Researcher: The target is a DUF3168 domain-containing protein from Eubacteriales.

Target sequence: MDNQINDLIKRLRLSSTLGGIKFALAYPYSRRPCTLSSRVAVIVPESMELESIGVDCLDYAGKAAIGINLFSPYRLGSPSAFDTMQKIVEQAITPMVTKIYVSPLETDESTECYRLKAVLTFDVDLSKEEENE

Starting nanobody, numbered sequentially: QVQLQESGGGLVQPGGSLRLSCAASGSIFGLLFMGWYRQAPGKQRELVAAIFSSGYTNYADSVKGRFTISRDNAKNTVYLQMNSLKPEDTAVYYCTAVRWDGDGQYWGQGTQVTVSS

Backbone model:
């Protein structure tokens, strides 16, 4: 999970179409500043569902989900929030992504931001992760 | 609620071409993207191609240069032009759509593509 999140953040930070967006790892939302001056996307692990595969019961495969939580200041307008999330999903999607969910638009009065959330579900195989070293 | 109807599958020889169509109806406002997934026997479902409402397209590496996704907004229809078909392209192809409003992801019933000599 952490490798997938770190790879995602690296890819998003390198994208020329996503300039002006701050990408952060998960942290408690209840501690956000009252007002945000720029767009922020917080990337969090959402779920992991695994089952045993192979003959030795140490091999696991399944599904994992990563959440992308966009905060977009009200002053930029709600169309900017949709455009920003669309660009994020365009750069985040890979062939291994098997399901995509995008939340309704919400408001967050404490940060004065629109909020959108995308959840990307993808296949994982933990036995293959050990082969990289 | 979105309804998706695929058409255009069939049997074709290697090197041949097919064009898949997917017509969307129902609550089609606010689509983020439409696209095609495929599932071969004994394999996991994989993304083949997607087209976003912006016009941005994404392709699996295995089909780049051979497959082209396009959209007709007046007909709410997405097409997958599949050229230079290979036996490994044999699969059930599923149309999918994602809405902005949190209602999840929609799927068609699938159309069989078989590439065999």
């Amino acid at each position: 999970m952490d490798n997938q999140i770190n790879d995602l953040i690296k890819r998003l930070r390198l994208s020329s179409t996503l300039g002006g967006i701050k990408f952060a790892l998960a942290y408690p939302y209840s501690r956000r500043p009252c007002t945000l001056s720029s767009r922020v996307a917080v990337i969090v692990p959402e779920s992991m569902e695994l089952e045993s595969i192979g003959v030795d019961c140490l091999d696991y495969a399944g599904k994992a989900a990563i959440g992308i939580n966009l905060f977009s200041p009200y002053r930029l307008g709600s169309p900017s929030a949709f455009d920003t999330m669309q660009k994020i999903v365009e750069q985040a999607i890979t062939p291994m992504v098997t399901k995509i969910y995008v939340s309704p638009l919400e408001t967050d009065e404490s940060t004065e931001c629109y909020r959108l959330k995308a959840v990307l579900t993808f296949d994982v195989d933990l036995s293959k992760e050990e082969e990289n070293e | 609620q979105v309804q998706l109807q695929e058409s255009g599958g069939g049997l074709v020889q290697p090197g041949g071409s097919l064009r898949l169509s997917c017509a969307a109806s129902g609550s089609i406002f606010g689509l983020l993207f439409m696209g095609w997934y495929r599932q071969a026997p004994g394999k996991q479902r994989e993304l083949v191609a997607a087209i976003f409402s912006s016009g941005y397209t994404n392709y699996a590496d295995s089909v780049k240069g051979r497959f082209t996704i396009s959209r007709d907004n007046a007909k709410n229809t997405v097409y997958l032009q599949m050229n230079s078909l290979k036996p490994e392209d044999t699969a059930v192809y599923y149309c999918t759509a994602v809405r902005w409003d949190g209602d999840g992801q929609y799927w068609g019933q699938g159309t069989q593509v078989t590439v065999s000599s």

Modeller: Every structure and effect here is predicted, with no measurements behind it.

Researcher: If I introduce Y56H/G102L into the nanobody, does predicted binding go down?

Modeller: Yes, sharply, and no reliable complex emerges. Binder Y56 originally rests against target E90, while binder G102 hydrogen-bonds backbone to backbone with target V102. Leucine may crowd that pairing, though either mutation could be responsible.

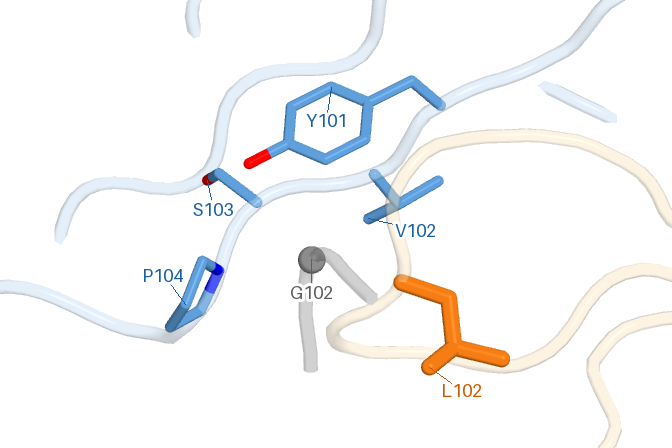
G102L near target Y101 through P104, with the old side chain gray, the new orange and target residues blue. Throughout, dashed lines are the polar contacts of just the one model drawn; the description keeps to bonds found in a majority of the models.

Researcher: Rank N58F/W100D against the parent, still our starting design. Which binds more strongly?

Modeller: The parent, by a wide predicted margin; the variant has no convincing placement. Binder N58 only grazes the target, but W100 in CDR3 covers target F82, M85, Q86 and V102. A small, charged aspartate probably cannot replace that ring on a largely hydrophobic patch.

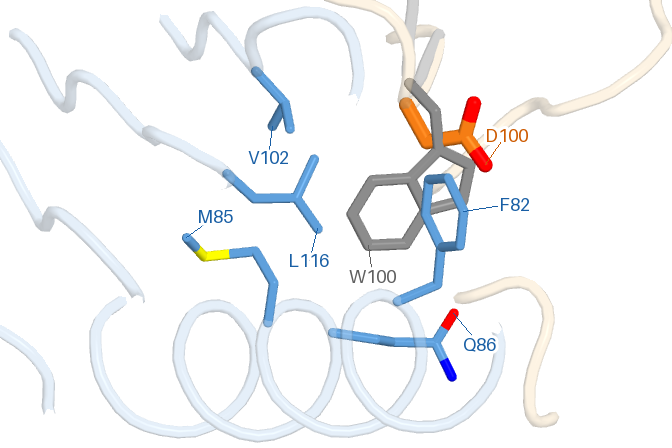
W100D, overlaid on the parent's pose, with target F82, M85, Q86, V102 and L116.

Researcher: Is F33W/N58Y predicted to strengthen or weaken binding?

Modeller: To weaken it. In CDR2, Y58 gains packing against target I93, T94 and P95. But in CDR1, W33 keeps only target I100, where phenylalanine also reaches I93. Tryptophan's bulk may outweigh the gain.

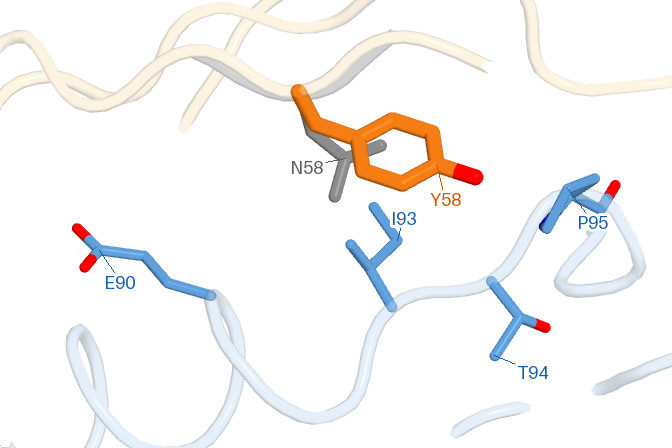
N58Y beside target E90, I93, T94 and P95.

Researcher: With D101Y/G104E, does binding go down?

Modeller: No, predicted binding goes up, and this becomes the parent. Binder position 101 only brushes target V102, S103 and P104 with either residue. Binder G104 has no stable contact, whereas glutamate forms a salt bridge with target K99. That charge pairing is the likelier contributor, though the mutations come together.

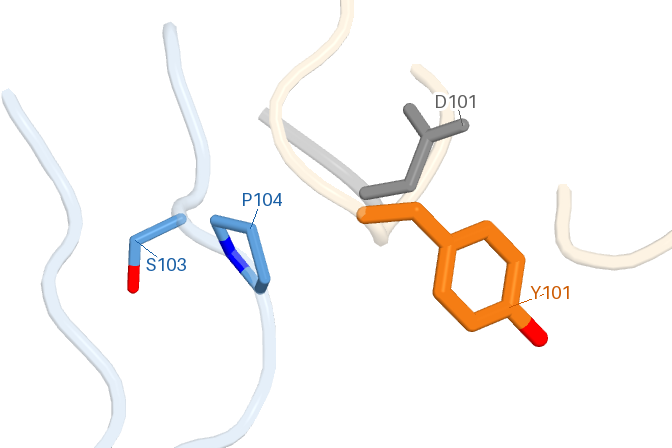
D101Y beside target S103 and P104.

Researcher: Which ranks higher, D103E/Q105N or the parent?

Modeller: The parent is predicted to bind far more strongly. Binder position 103 stays marginal, and N105 keeps glutamine's hydrogen bond to the target I100 backbone. The contacts don't explain so large a loss.

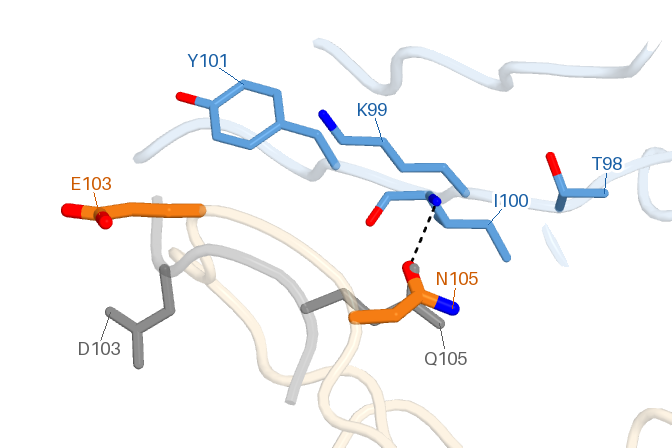
Q105N and D103E with target T98, K99, I100 and Y101.

Researcher: Does F29D/D103E strengthen or weaken binding?

Modeller: Neither; predicted binding stays about the same, and the parent stays. Binder position 29 has no lasting contact either way, and 103 still just skims target Y101 and V102. With D103E tolerated here, Q105N looks the likelier cause of the previous round's drop.

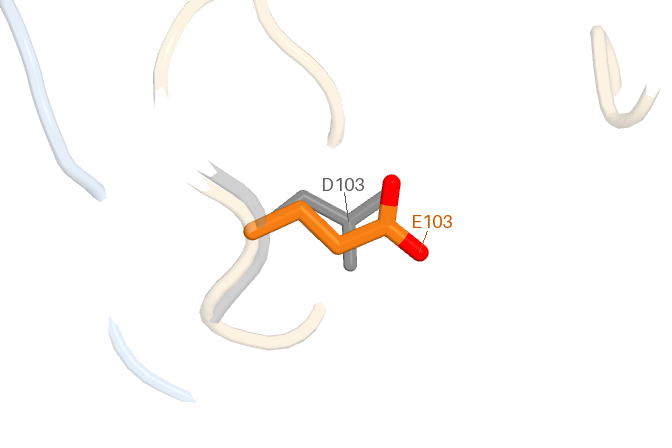
D103E, with no target residue near enough to draw.

Researcher: If I introduce S54N/Y101F, does binding fall?

Modeller: Yes, steeply in the prediction. Binder S54 hydrogen-bonds to target E90, while asparagine bonds and packs with target Q86 instead. Binder F101 remains peripheral, and Q105 gains contact with target K99. Losing the serine's bond may matter, but so might losing tyrosine's hydroxyl.

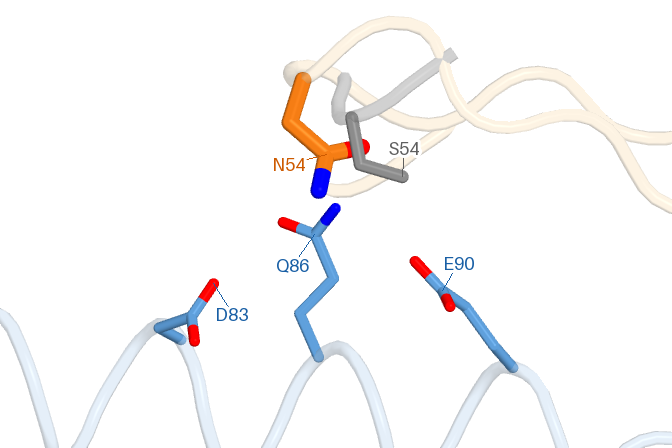
S54N near target D83, Q86 and E90.

Researcher: How does Y56K/V98I rank against the parent?

Modeller: The parent is modelled as stronger. Binder K56 lies against target E90 as tyrosine does, without a salt bridge, and binder I98 still meets target I100. Binder N58 gains a hydrogen bond to the target I93 backbone, but binder F52 loses target V89, suggesting slightly disturbed packing.

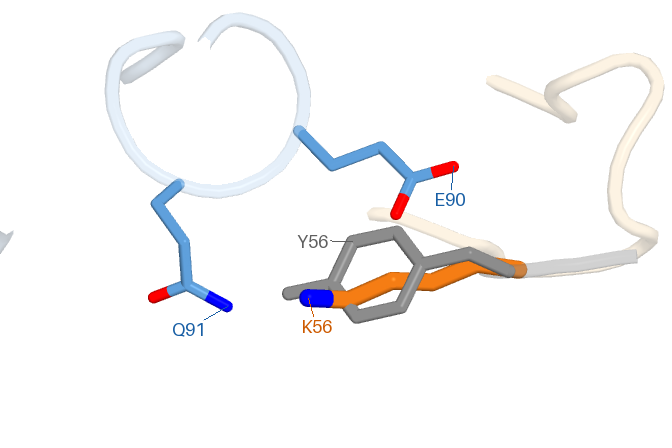
Y56K beside target E90 and Q91.

Researcher: Is Y56F/G102E expected to strengthen or weaken binding?

Modeller: To weaken it greatly. Binder F56 keeps its contact with target E90, but E102 loses the backbone pairing with target V102, and binder E104's salt bridge disappears. New contacts from binder S54, N58 and Y101 don't compensate. As in the first round, the loop seems to need glycine's compactness or flexibility.

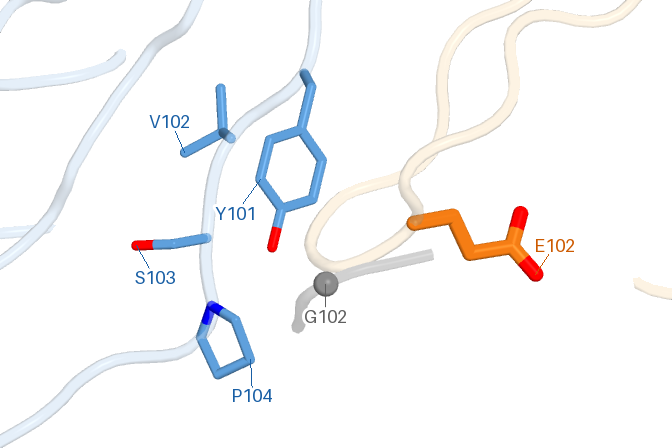
G102E near target Y101, V102, S103 and P104.

Researcher: And with Y101D/Q105N, does binding go down?

Modeller: Yes, predicted binding drops. Restoring binder D101 leaves only a light touch on target V102. Binder N105 again bonds to the target I100 backbone, and E104 adds packing against target K99. Both asparagine variants lose, so glutamine's extra reach may help, although reverting 101 could also contribute.

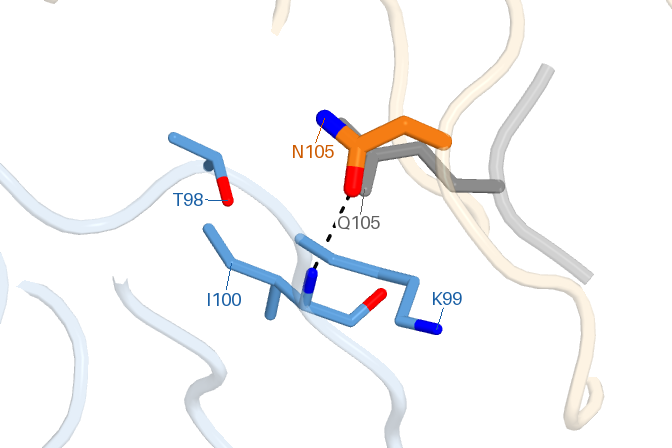
Q105N with target T98, K99 and I100.

Researcher: Rank L32N/V98L against the parent.

Modeller: The parent is far ahead in predicted binding, and the variant finds no dependable pose. Binder L32 normally sits against target Q86, and binder V98 against target I100. A polar residue at 32 or a longer one at 98 could spoil that fit.

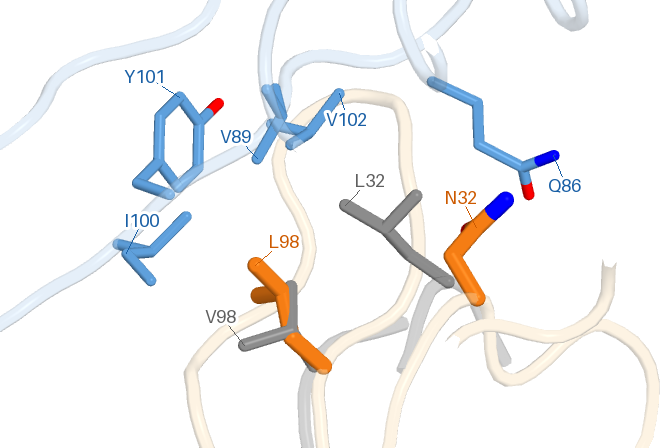
L32N and V98L, overlaid on the parent's pose, with target Q86, V89, I100, Y101 and V102.

Researcher: Does S54D/Y56L strengthen or weaken binding?

Modeller: It is predicted to weaken it. Binder L56 still contacts target E90. Binder D54 bonds to target Q86, but replaces serine's hydrogen bond to E90 with a nearby negative charge, which probably repels it. Both replacements at 54 give up that bond.

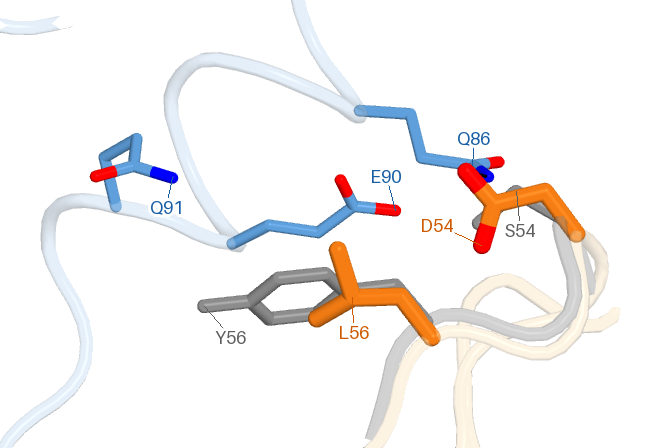
S54D and Y56L near target Q86, E90 and Q91.

Researcher: If I introduce Y101R/D103I, does binding drop?

Modeller: Yes, a large drop is predicted, with no trustworthy complex. Both binder positions only skim the target in the parent, so lost contacts explain little. They flank binder G102, and might affect the loop's shape.

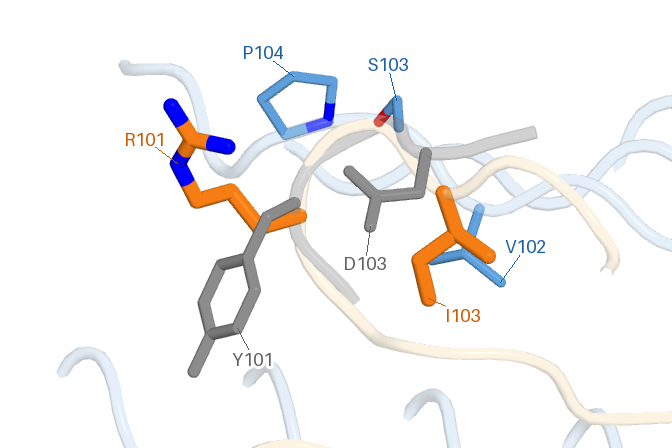
Y101R and D103I near target V102, S103 and P104.

Researcher: Which binds more strongly, F33L/N58F or the parent?

Modeller: The variant appears stronger and becomes the parent. Binder L33 loses target I93 and only grazes I100, but F58 lies across target I93, T94 and P95, where asparagine hardly reaches. An aromatic ring plausibly suits this mostly nonpolar loop. Tyrosine makes the same contacts in the losing F33W variant, so a smaller neighbour at 33, or the missing hydroxyl, may matter.

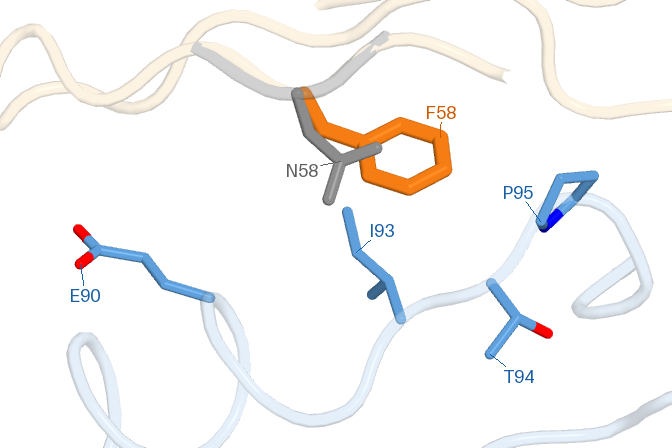
N58F beside target E90, I93, T94 and P95.

Researcher: Is A50D/F58I predicted to strengthen or weaken binding?

Modeller: To weaken it severely, leaving no credible pose. Binder A50 sits just by target I93, so aspartate probably puts a charge in hydrophobic surroundings. Isoleucine at 58 also removes the ring covering target I93 through P95.

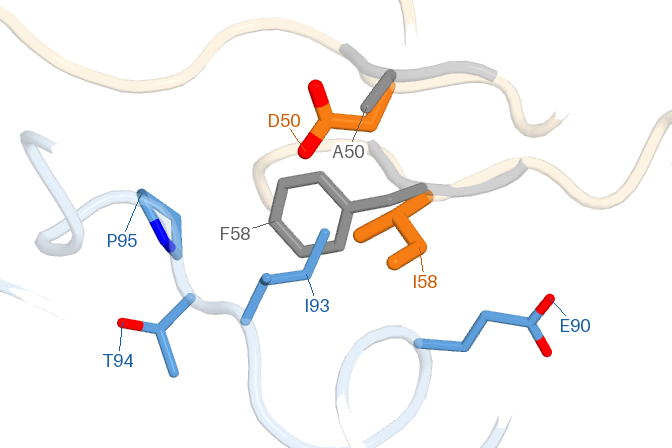
F58I and A50D, overlaid on the parent's pose, with target E90, I93, T94 and P95.

Researcher: Which design is best overall?

Modeller: The one carrying F33L/N58F/D101Y/G104E, predicted to bind far better than the start, with a confidently modelled interface.

Final sequence: QVQLQESGGGLVQPGGSLRLSCAASGSIFGLLLMGWYRQAPGKQRELVAAIFSSGYTFYADSVKGRFTISRDNAKNTVYLQMNSLKPEDTAVYYCTAVRWYGDEQYWGQGTQVTVSS

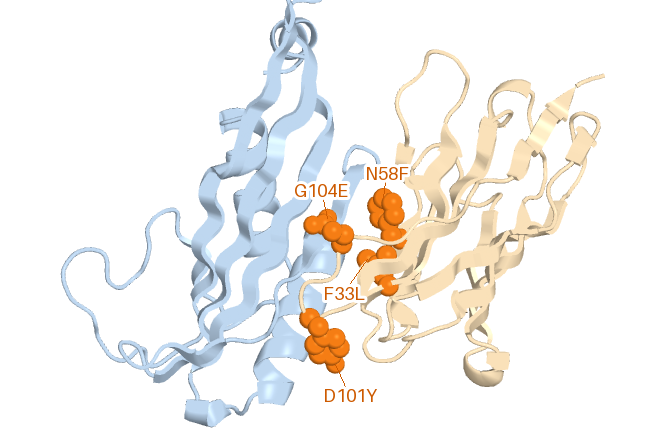
The final complex, with the target pale blue, the binder pale orange and side chains changed from the start as orange spheres.

Researcher: What does this target want from a binder?

Modeller: The predictions favor hydrophobic cover edged with hydrogen bonds, though paired mutations leave individual contributions uncertain. Along the target helix, they favor binder W100 over F82 and M85, binder F52 over V89, binder L32 and S53 at Q86, and binder S54 and Y56 at E90. The target's I93–P95 loop suits binder F58, with leucine at 33, supported by framework L47 and A60.

Along the target strand, they favor binder G102 pairing with V102, an acidic binder residue at 104 facing K99, and binder V98 and Q105 at I100. Framework Y37 and R45 bond to the target backbone nearby.

They disfavor side chains at binder 102, aspartate at 50, 54 or 100, extra bulk at 33 or 98, and shortening Q105.